# Editing an antibody Fv against a heavy-metal-associated domain

The target is a heavy-metal-associated domain protein. Its site comprises a helix rich in charged residues and the neighboring loops. All structures and binding effects described here come from computation, and none is an experimental measurement.

Target sequence: MTEKTTLVINDMTCNHCVGTVRKAIEDALPGAQVDVDLATHRVSFTGDRSKAEDAIREAGYTPEAA

Starting Fv: VH: QVQLQESGPGLVKPSETLSLTCTVSGGSNLWHRRVWGWIRQPPGKGLEWIGSIDHNGITYYNPSLKSRVTISVDTSKNQFSLKMNSMTAADTAVYYCARAHPKFDPLTGRLIDYEIQYWGQGTLVTVSS VL: QSALTQPPSVSGAPGQRVAISCTGSSAIFGSGRSIHWYQQLPRTAPKLLIYGSTSRRSGVPDRFSGSQSGTSASLVITGLQPEDEADYFCQSFDSSLNAQVFGTGTKVTVL

A model of the two together, with the target as the first chain:
Amino acid sequence: MTEKTTLVINDMTCNHCVGTVRKAIEDALPGAQVDVDLATHRVSFTGDRSKAEDAIREAGYTPEAA
Amino acid sequence: QVQLQESGPGLVKPSETLSLTCTVSGGSNLWHRRVWGWIRQPPGKGLEWIGSIDHNGITYYNPSLKSRVTISVDTSKNQFSLKMNSMTAADTAVYYCARAHPKFDPLTGRLIDYEIQYWGQGTLVTVSS
Amino acid sequence: QSALTQPPSVSGAPGQRVAISCTGSSAIFGSGRSIHWYQQLPRTAPKLLIYGSTSRRSGVPDRFSGSQSGTSASLVITGLQPEDEADYFCQSFDSSLNAQVFGTGTKVTVL
């Protein structure tokens, strides 16, 4: 039912970075399911990829296609 | 919402120095992981990148202008500035300040790409005697 | 001097498809760099449409799309609307100049 998008964020390298990225996505996509894996530098979420990418870049991080 | 506003003189005499300031408002963490730049556009013509400064204070300048350009930041005033020496009639243009998202080379740390996410409204600077 | 070349103008009727090329050297189209696209409506500041060669900025209609192949990039507008009449600029980093460069600009006219 719920489709997830996965992005790689290689400059997300610490737990503070994880918090910042998660909040950016959650604020841009209210109600999204957001999973962040620091070890692999990956984030997965439901909702609009373009809005999430814009929010991640607004927070200062560079998302890439997985 | 991030806003950028240019301020400075609209008229500069030939051979004098242009000094422009960009005031940044709105948003949070304004000076972290971002690049700030100046772009100009002569009337009826295209866009020319002047230079940029990154969040570490490293400056990047258009090679054709580098000898006469200085960009600086004053984070306590939420401002960054452009100084351009030795102005001529060819420097008449609309000057934009901008905020960009950077891409740094992971091996060298140098800025290698950016897209400009926010532009100021622009300010016309005329160089005339 | 721009290292990115665009056609000076393109035109189309409402509903048609137009394409804008942006061509340059391997110093621009090398690894780790992308082409970004800006729309400049008359008498306004530019605004970002496409970043990373293919990604639409949030709020940009899906009739705008970008692509990149070899030493060329393209902005395509399908379903052309009167409000798309504007100047369009590509932009990237030129490693031979160690500089950010803008394309020469393309005026889109809606007939």
């Amino acid at each position: 039912m719920t489709e997830k998008t996965t992005l790689v964020i290689n400059d997300m390298t610490c737990n503070h970075c994880v918090g910042t990225v998660r909040k950016a996505i959650e604020d841009a996509l209210p109600g999204a399911q957001v999973d962040v894996d620091l070890a692999t530098h990956r984030v997965s979420f439901t909702g609009d990829r373009s809005k999430a990418e814009d929010a991640i870049r607004e927070a200062g991080y560079t998302p890439e296609a997985a | 919402q991030v806003q950028l506003q240019e301020s400075g003189p609209g008229l500069v005499k030939p051979s004098e120095t242009l000094s422009l300031t960009c005031t940044v408002s709105g948003g949070s963490n304004l000076w972290h992981r971002r690049v700030w730049g100046w772009i100009r556009q002569p009337p009826g013509k295209g866009l020319e990148w002047i230079g940029s400064i990154d969040h570490n204070g490293i400056t990047y300048y258009n090679p054709s202008l580098k000898s006469r350009v200085t960009i600086s930041v004053d984070t306590s005033k939420n401002q960054f500035s452009l100084k351009m020496n030795s102005m001529t009639a060819a420097d008449t243009a609309v000057y934009y300040c901008a905020r960009a998202h950077p891409k740094f080379d992971p091996l060298t740390g140098r800025l290698i790409d950016y897209e400009i996410q926010y532009w100021g409204q622009g300010t016309l600077v005329t160089v005339s005697s | 001097q721009s290292a990115l070349t665009q056609p000076p103008s393109v035109s189309g009727a409402p509903g048609q498809r137009v394409a804008i090329s942006c061509t340059g050297s391997s110093a621009i189209f090398g690894s780790g760099r992308s082409i970004h696209w800006y729309q400049q409506l008359p008498r306004t500041a530019p605004k970002l449409l496409i970043y990373g060669s293919t990604s639409r900025r949030s709020g940009v209609p899906d009739r705008f799309s970008g692509s990149q192949s070899g030493t060329s990039a393209s902005l395509v507008i399908t379903g052309l609307q009167p409000e798309d009449e504007a100047d369009y600029f590509c932009q990237s980093f030129d490693s031979s100049l160690n500089a950010q460069v803008f394309g020469t600009g393309t005026k889109v006219t809606v007939l």

HC and LC denote the binder's heavy and light chains, and numbering is sequential along each chain. In the starting model, HC R33, R99 and E115 form salt bridges with target D11, E58 and R57, respectively. HC H101 lies against the target's helix end and the following loop, while the LC meets the helix around target D54. Each variant is built on and compared with the baseline, the best design up to that point.

## HC Q117→R

Once HC Q117→R is in the sequence, predicted affinity is higher. The CDR-H3 glutamine only grazes target R57 and E58, whereas the arginine forms salt bridges with target D54 and E58 and packs against target R57. Pairing with the acids apparently outweighs the nearby like charge. LC R57 also gains a salt bridge to target E58, while LC Y51 loses its hydrogen bond to target D54. The variant becomes the baseline.

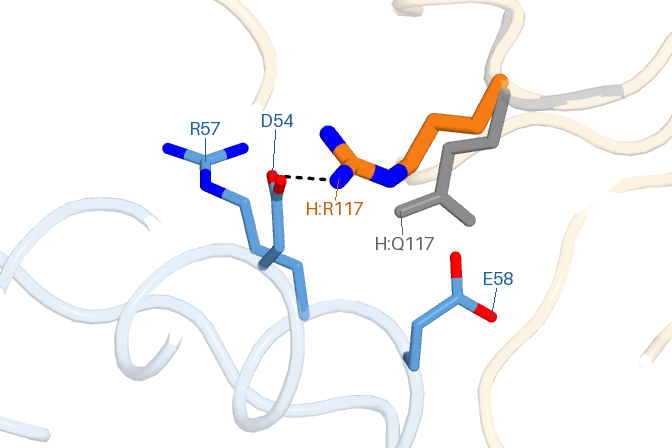
HC Q117→R is shown near target D54, R57 and E58, with the old side chain in gray, the new one in orange and target residues in blue. Here and below, any dashes link polar atoms that lie close in one sampled model; some don't hold up in repeat predictions, and the text doesn't count them.

## HC R117→Q / LC S58→D

The HC R117→Q / LC S58→D pair is modeled to impair binding. Restoring glutamine removes the salt bridges at HC 117, and LC R57 loses its link to target E58. The CDR-L2 aspartate pairs with target K51 but puts negative charge beside target D54. Gains elsewhere, including a salt bridge from HC K103 to target E64, evidently do not compensate. The aspartate's own effect is not isolated, and neither edit is kept.

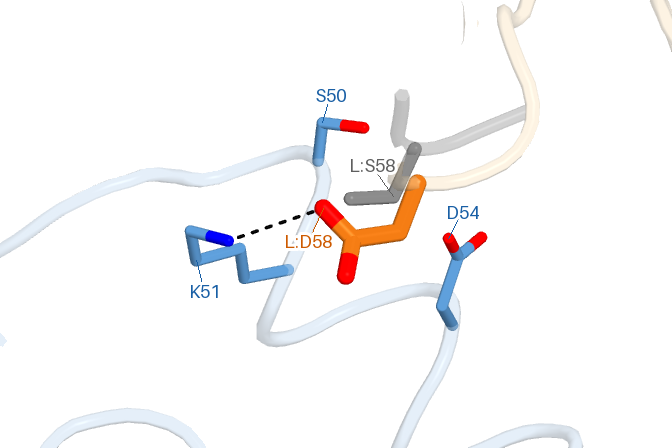
LC S58→D is shown with target S50, K51 and D54.

## HC E115→T / HC R117→Q

Under HC E115→T / HC R117→Q, predicted binding is worse. In the baseline, HC E115 pairs with target R57 and HC R117 with the adjacent acids, so the edits remove complementary charges of both signs. The variant cannot be placed reliably on the target, which leaves its contacts unknown and the cost of the threonine alone uncertain. The baseline stands.

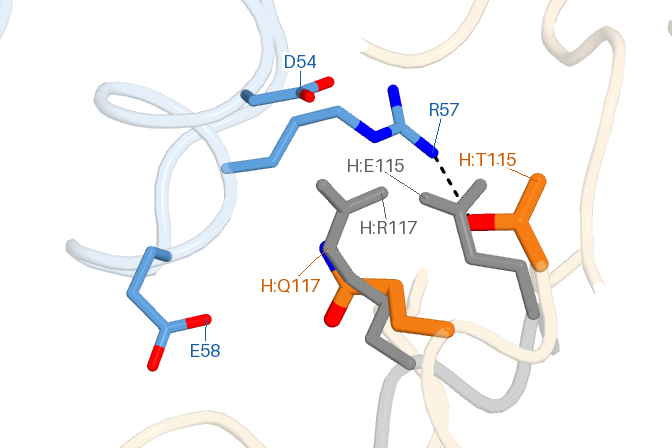
HC E115→T and HC R117→Q are shown with target D54, R57 and E58.

## HC R117→N

The HC R117→N variant is expected to bind less tightly than the baseline. Asparagine makes no lasting contact with the target, and the salt bridge between LC R57 and target E58 disappears too. Like glutamine, it is neutral and shorter than arginine, suggesting that this position needs reach and positive charge to engage target D54 and E58. Arginine stays.

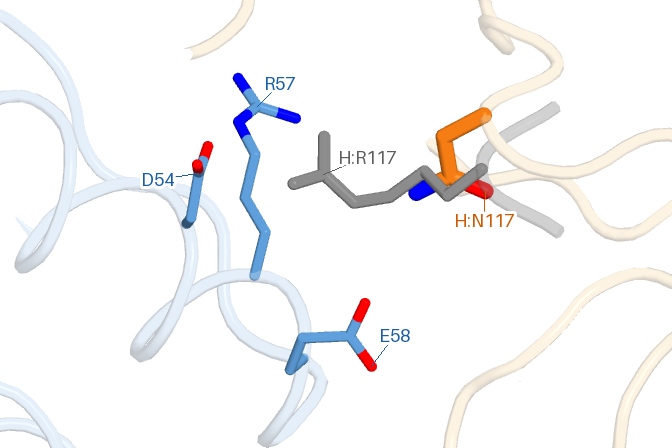
HC R117→N is shown with target D54, R57 and E58.

## HC L111→Y / LC Q100→L

With HC L111→Y / LC Q100→L in place, computed affinity is much higher. Neither position, in CDR-H3 and CDR-L3 respectively, touches the target consistently before or after. HC K103 gains packing on target T62 and LC S58 loses packing on target D54, which hardly explains so large a gain. An effect on loop conformation is possible, but neither edit can be credited individually. Both enter the baseline.

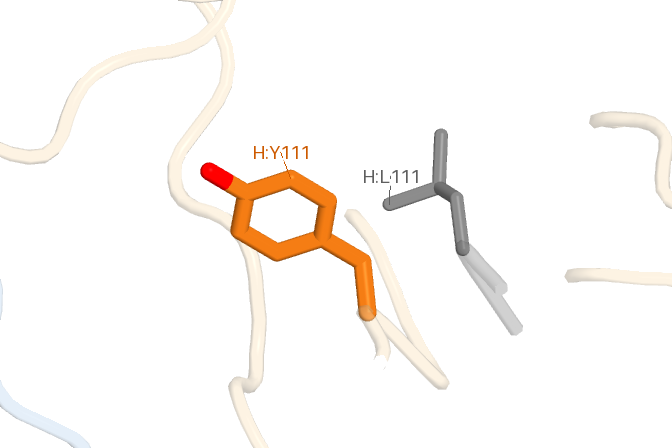
HC L111→Y is shown, with no target residue close enough to draw.

## HC R34→Q / HC G57→R

Modeling HC R34→Q / HC G57→R indicates impaired binding. HC R34, in CDR-H1, hydrogen-bonds to the backbone of target E58, while the glutamine merely brushes target E58, A59 and G60. HC 57, in CDR-H2, has no stable target contact as glycine or arginine. The lost hydrogen bond is a plausible cause, although replacing a flexible glycine could also matter. Both edits are dropped.

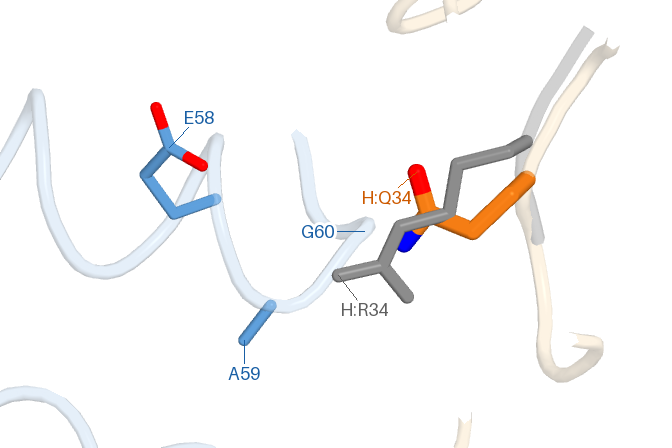
HC R34→Q is shown with target E58, A59 and G60.

## HC Y118→R

Under HC Y118→R, binding is predicted to be worse. The CDR-H3 tyrosine both packs against target E58 and hydrogen-bonds to it. Arginine substitutes a salt bridge, and HC R117 gains packing on target R57. Because HC R99, HC R117 and LC R57 already pair with target E58, further positive charge probably offers less than the aromatic ring does. Tyrosine is retained.

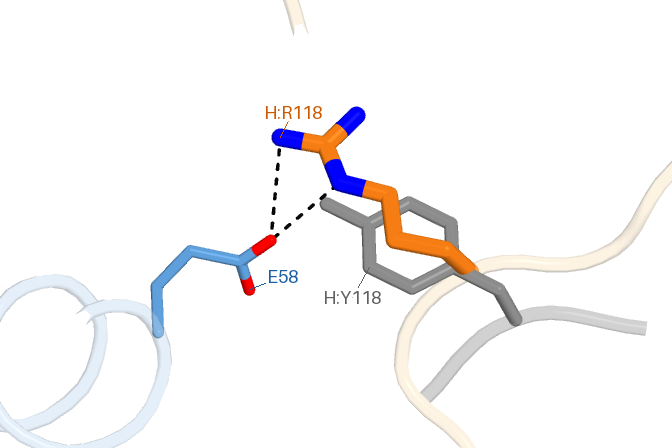
HC Y118→R is shown with target E58.

## HC R33→N / LC S55→R

The HC R33→N / LC S55→R variant should, by prediction, bind far less tightly than the baseline. Asparagine in CDR-H1 preserves the contacts with target G60 but loses the salt bridge to target D11 and the packing on target Y61. In CDR-L2, arginine turns a hydrogen bond with target E53 into a salt bridge, yet approaches the like-charged target R49. HC K103 also leaves target T62. Either edit could drive the decline, and neither is kept.

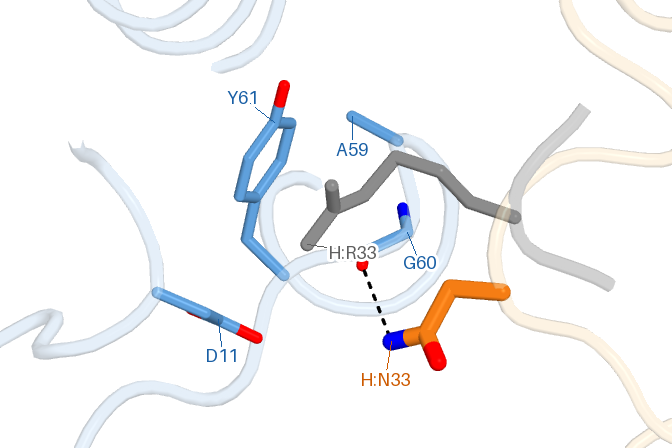
HC R33→N is shown with target D11, A59, G60 and Y61.

## HC R99→H

Once HC R99→H is introduced, predicted affinity is lower. The CDR-H3 arginine forms a salt bridge with target E58, while histidine has no persistent target contact. Being shorter and mostly uncharged at neutral pH, histidine is probably unable to serve as the glutamate's partner here. The baseline is unchanged.

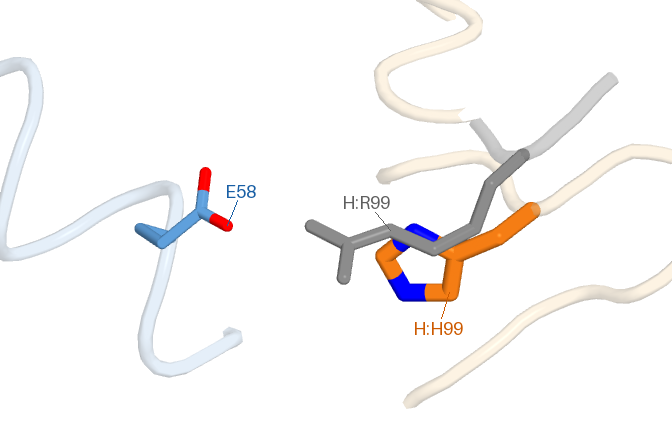
HC R99→H is shown with target E58.

## HC D113→P

In the model, HC D113→P appears to enhance binding. Neither residue holds a contact with the target, but other CDR-H3 residues gain packing: HC H101 on target T62, HC P102 on target G60 and HC R117 on target R57. Proline restricts backbone motion and may settle the loop in a better-fitting shape. Removing a negative charge from a binder facing an acidic site could also help. The edit joins the baseline.

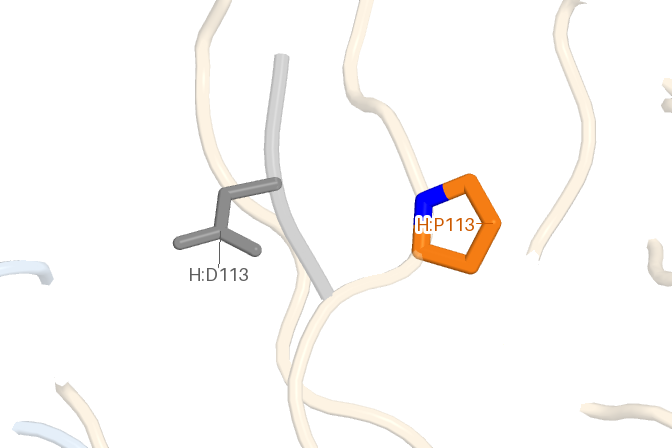
HC D113→P is shown with the old binder laid onto the new pose and no target residue close enough to draw.

## HC R34→Q

Under HC R34→Q alone, modeled binding is worse. In this baseline the arginine hydrogen-bonds to the backbone of target E58 and A59. Glutamine keeps only the bond to target E58, and HC H101 loses its packing on target T62. Backbone carbonyls at a helix end carry partial negative charge, which likely suits a long, cationic donor better than a neutral amide. Arginine remains.

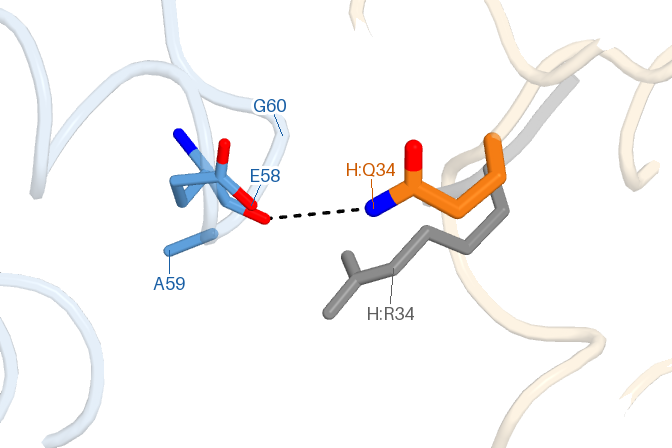
HC R34→Q is shown with target E58, A59 and G60.

## HC R34→Q / LC S31→A

The HC R34→Q / LC S31→A variant is expected to bind far less tightly than the baseline. Glutamine again reaches the backbone of target E58 but not A59. LC 31, in CDR-L1, has no regular target contact as serine or alanine. The decline exceeds that of HC R34→Q alone, suggesting an added cost from the alanine that the contacts do not explain. Neither edit is carried forward.

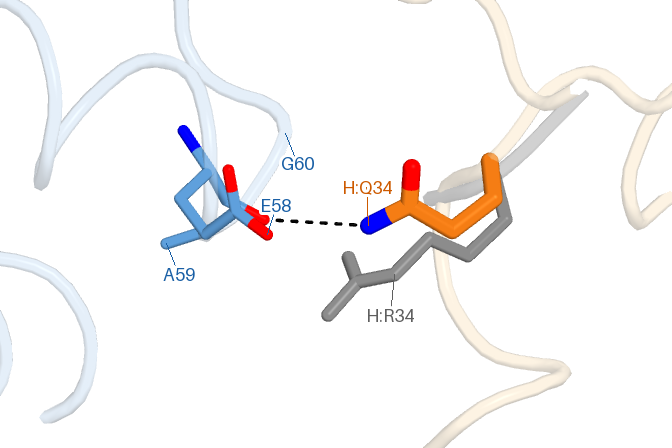
HC R34→Q, from the variant that also carries LC S31→A, is shown with target E58, A59 and G60.

## HC T108→L

With HC T108→L in the sequence, computed affinity is lower. Neither side chain at this CDR-H3 position engages the target consistently. However, HC H101 loses packing on target T62, HC P102 loses packing on target G60, and LC Y51 loses its hydrogen bond to the backbone of target D54. The small, polar threonine may support a loop shape that leucine disturbs. Threonine stays.

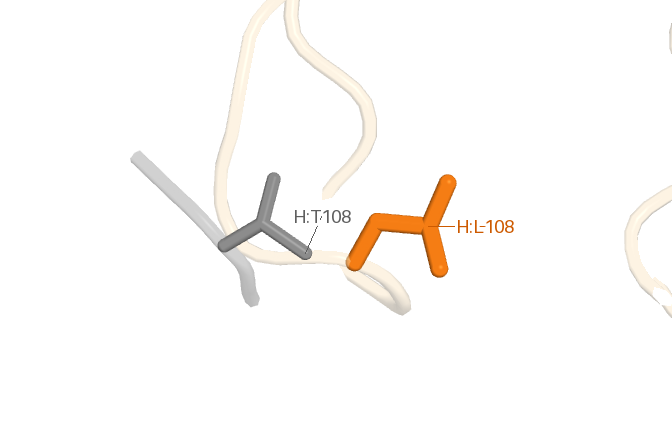
HC T108→L is shown with the old binder laid onto the new pose and no target residue close enough to draw.

## HC Y118→R with HC P113 present

Modeled on the proline-containing baseline, HC Y118→R appears to impair binding. As before, a salt bridge replaces the tyrosine's hydrogen bond and packing with target E58. HC R34 gains packing on target A59, while HC H101 loses it on target T62. The same outcome in both backgrounds supports a preference for the ring over added charge, and the edit is dropped.

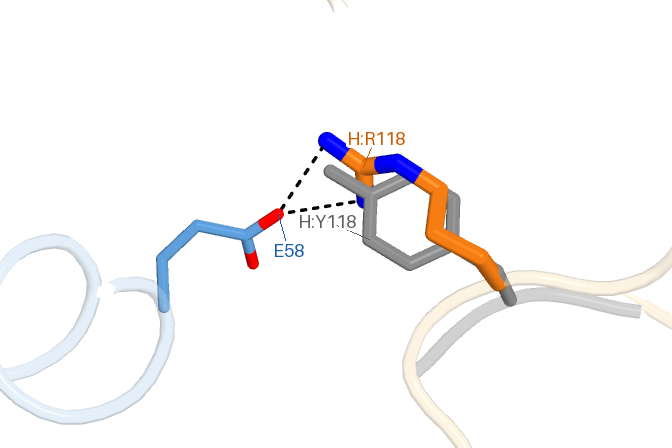
HC Y118→R is shown beside target E58.

## HC H101→L

Under HC H101→L, predicted binding is much worse. This CDR-H3 histidine hydrogen-bonds to target T62 and the backbone of target R57, and packs against target R57, G60, Y61 and T62. Leucine, whose side chain cannot hydrogen-bond, retains only the packing on target R57 and G60.

The pose shifts, and HC R33 loses its bonds to target D11 and G60 and its packing on target Y61. New hydrogen bonds from HC R34 and Y118 to the target backbone do not compensate. The polar ring therefore seems to fix the binder's position, and it is retained.

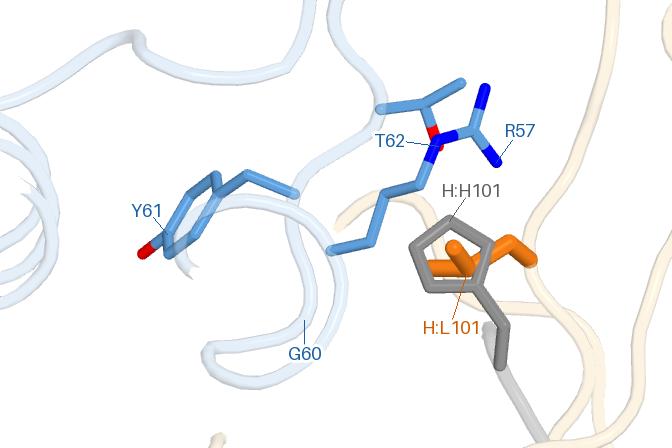
HC H101→L is shown with target R57, G60, Y61 and T62.

## Final design

The best design carries HC L111→Y / HC D113→P / HC Q117→R / LC Q100→L. It is predicted to bind far better than the starting Fv, and its interface is modeled with confidence.

Final Fv: VH: QVQLQESGPGLVKPSETLSLTCTVSGGSNLWHRRVWGWIRQPPGKGLEWIGSIDHNGITYYNPSLKSRVTISVDTSKNQFSLKMNSMTAADTAVYYCARAHPKFDPLTGRYIPYEIRYWGQGTLVTVSS VL: QSALTQPPSVSGAPGQRVAISCTGSSAIFGSGRSIHWYQQLPRTAPKLLIYGSTSRRSGVPDRFSGSQSGTSASLVITGLQPEDEADYFCQSFDSSLNALVFGTGTKVTVL

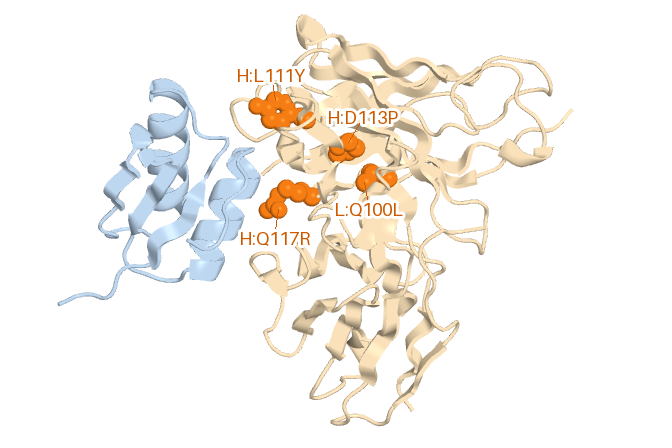
The whole final complex is shown with the target in pale blue, the binder in pale orange and side chains that differ from the start as orange spheres.

## What the target wants from a binder

The predictions favor long, positive side chains facing target D54 and E58. Single edits support arginine at HC 99 and HC 117, and LC R57 joins them in the final model. Tyrosine is preferred at HC 118, where it packs and hydrogen-bonds with target E58. At the helix end and following loop, the models favor arginine at HC 34 for the backbone carbonyls and, especially, histidine at HC 101 for packing combined with hydrogen bonding.

HC R33, E115 and K103 complement target D11, R57 and E64, respectively, though none is tested alone. LC Y51 and S58 add packing and hydrogen bonds at target D54. Away from direct contact, the predictions favor HC P113, HC T108, the HC Y111 / LC L100 pair and probably LC S31.

The changes they disfavor are shortening or neutralizing the interface arginines, placing a purely hydrophobic residue at HC 101, and giving up the ring at HC 118 for another salt bridge.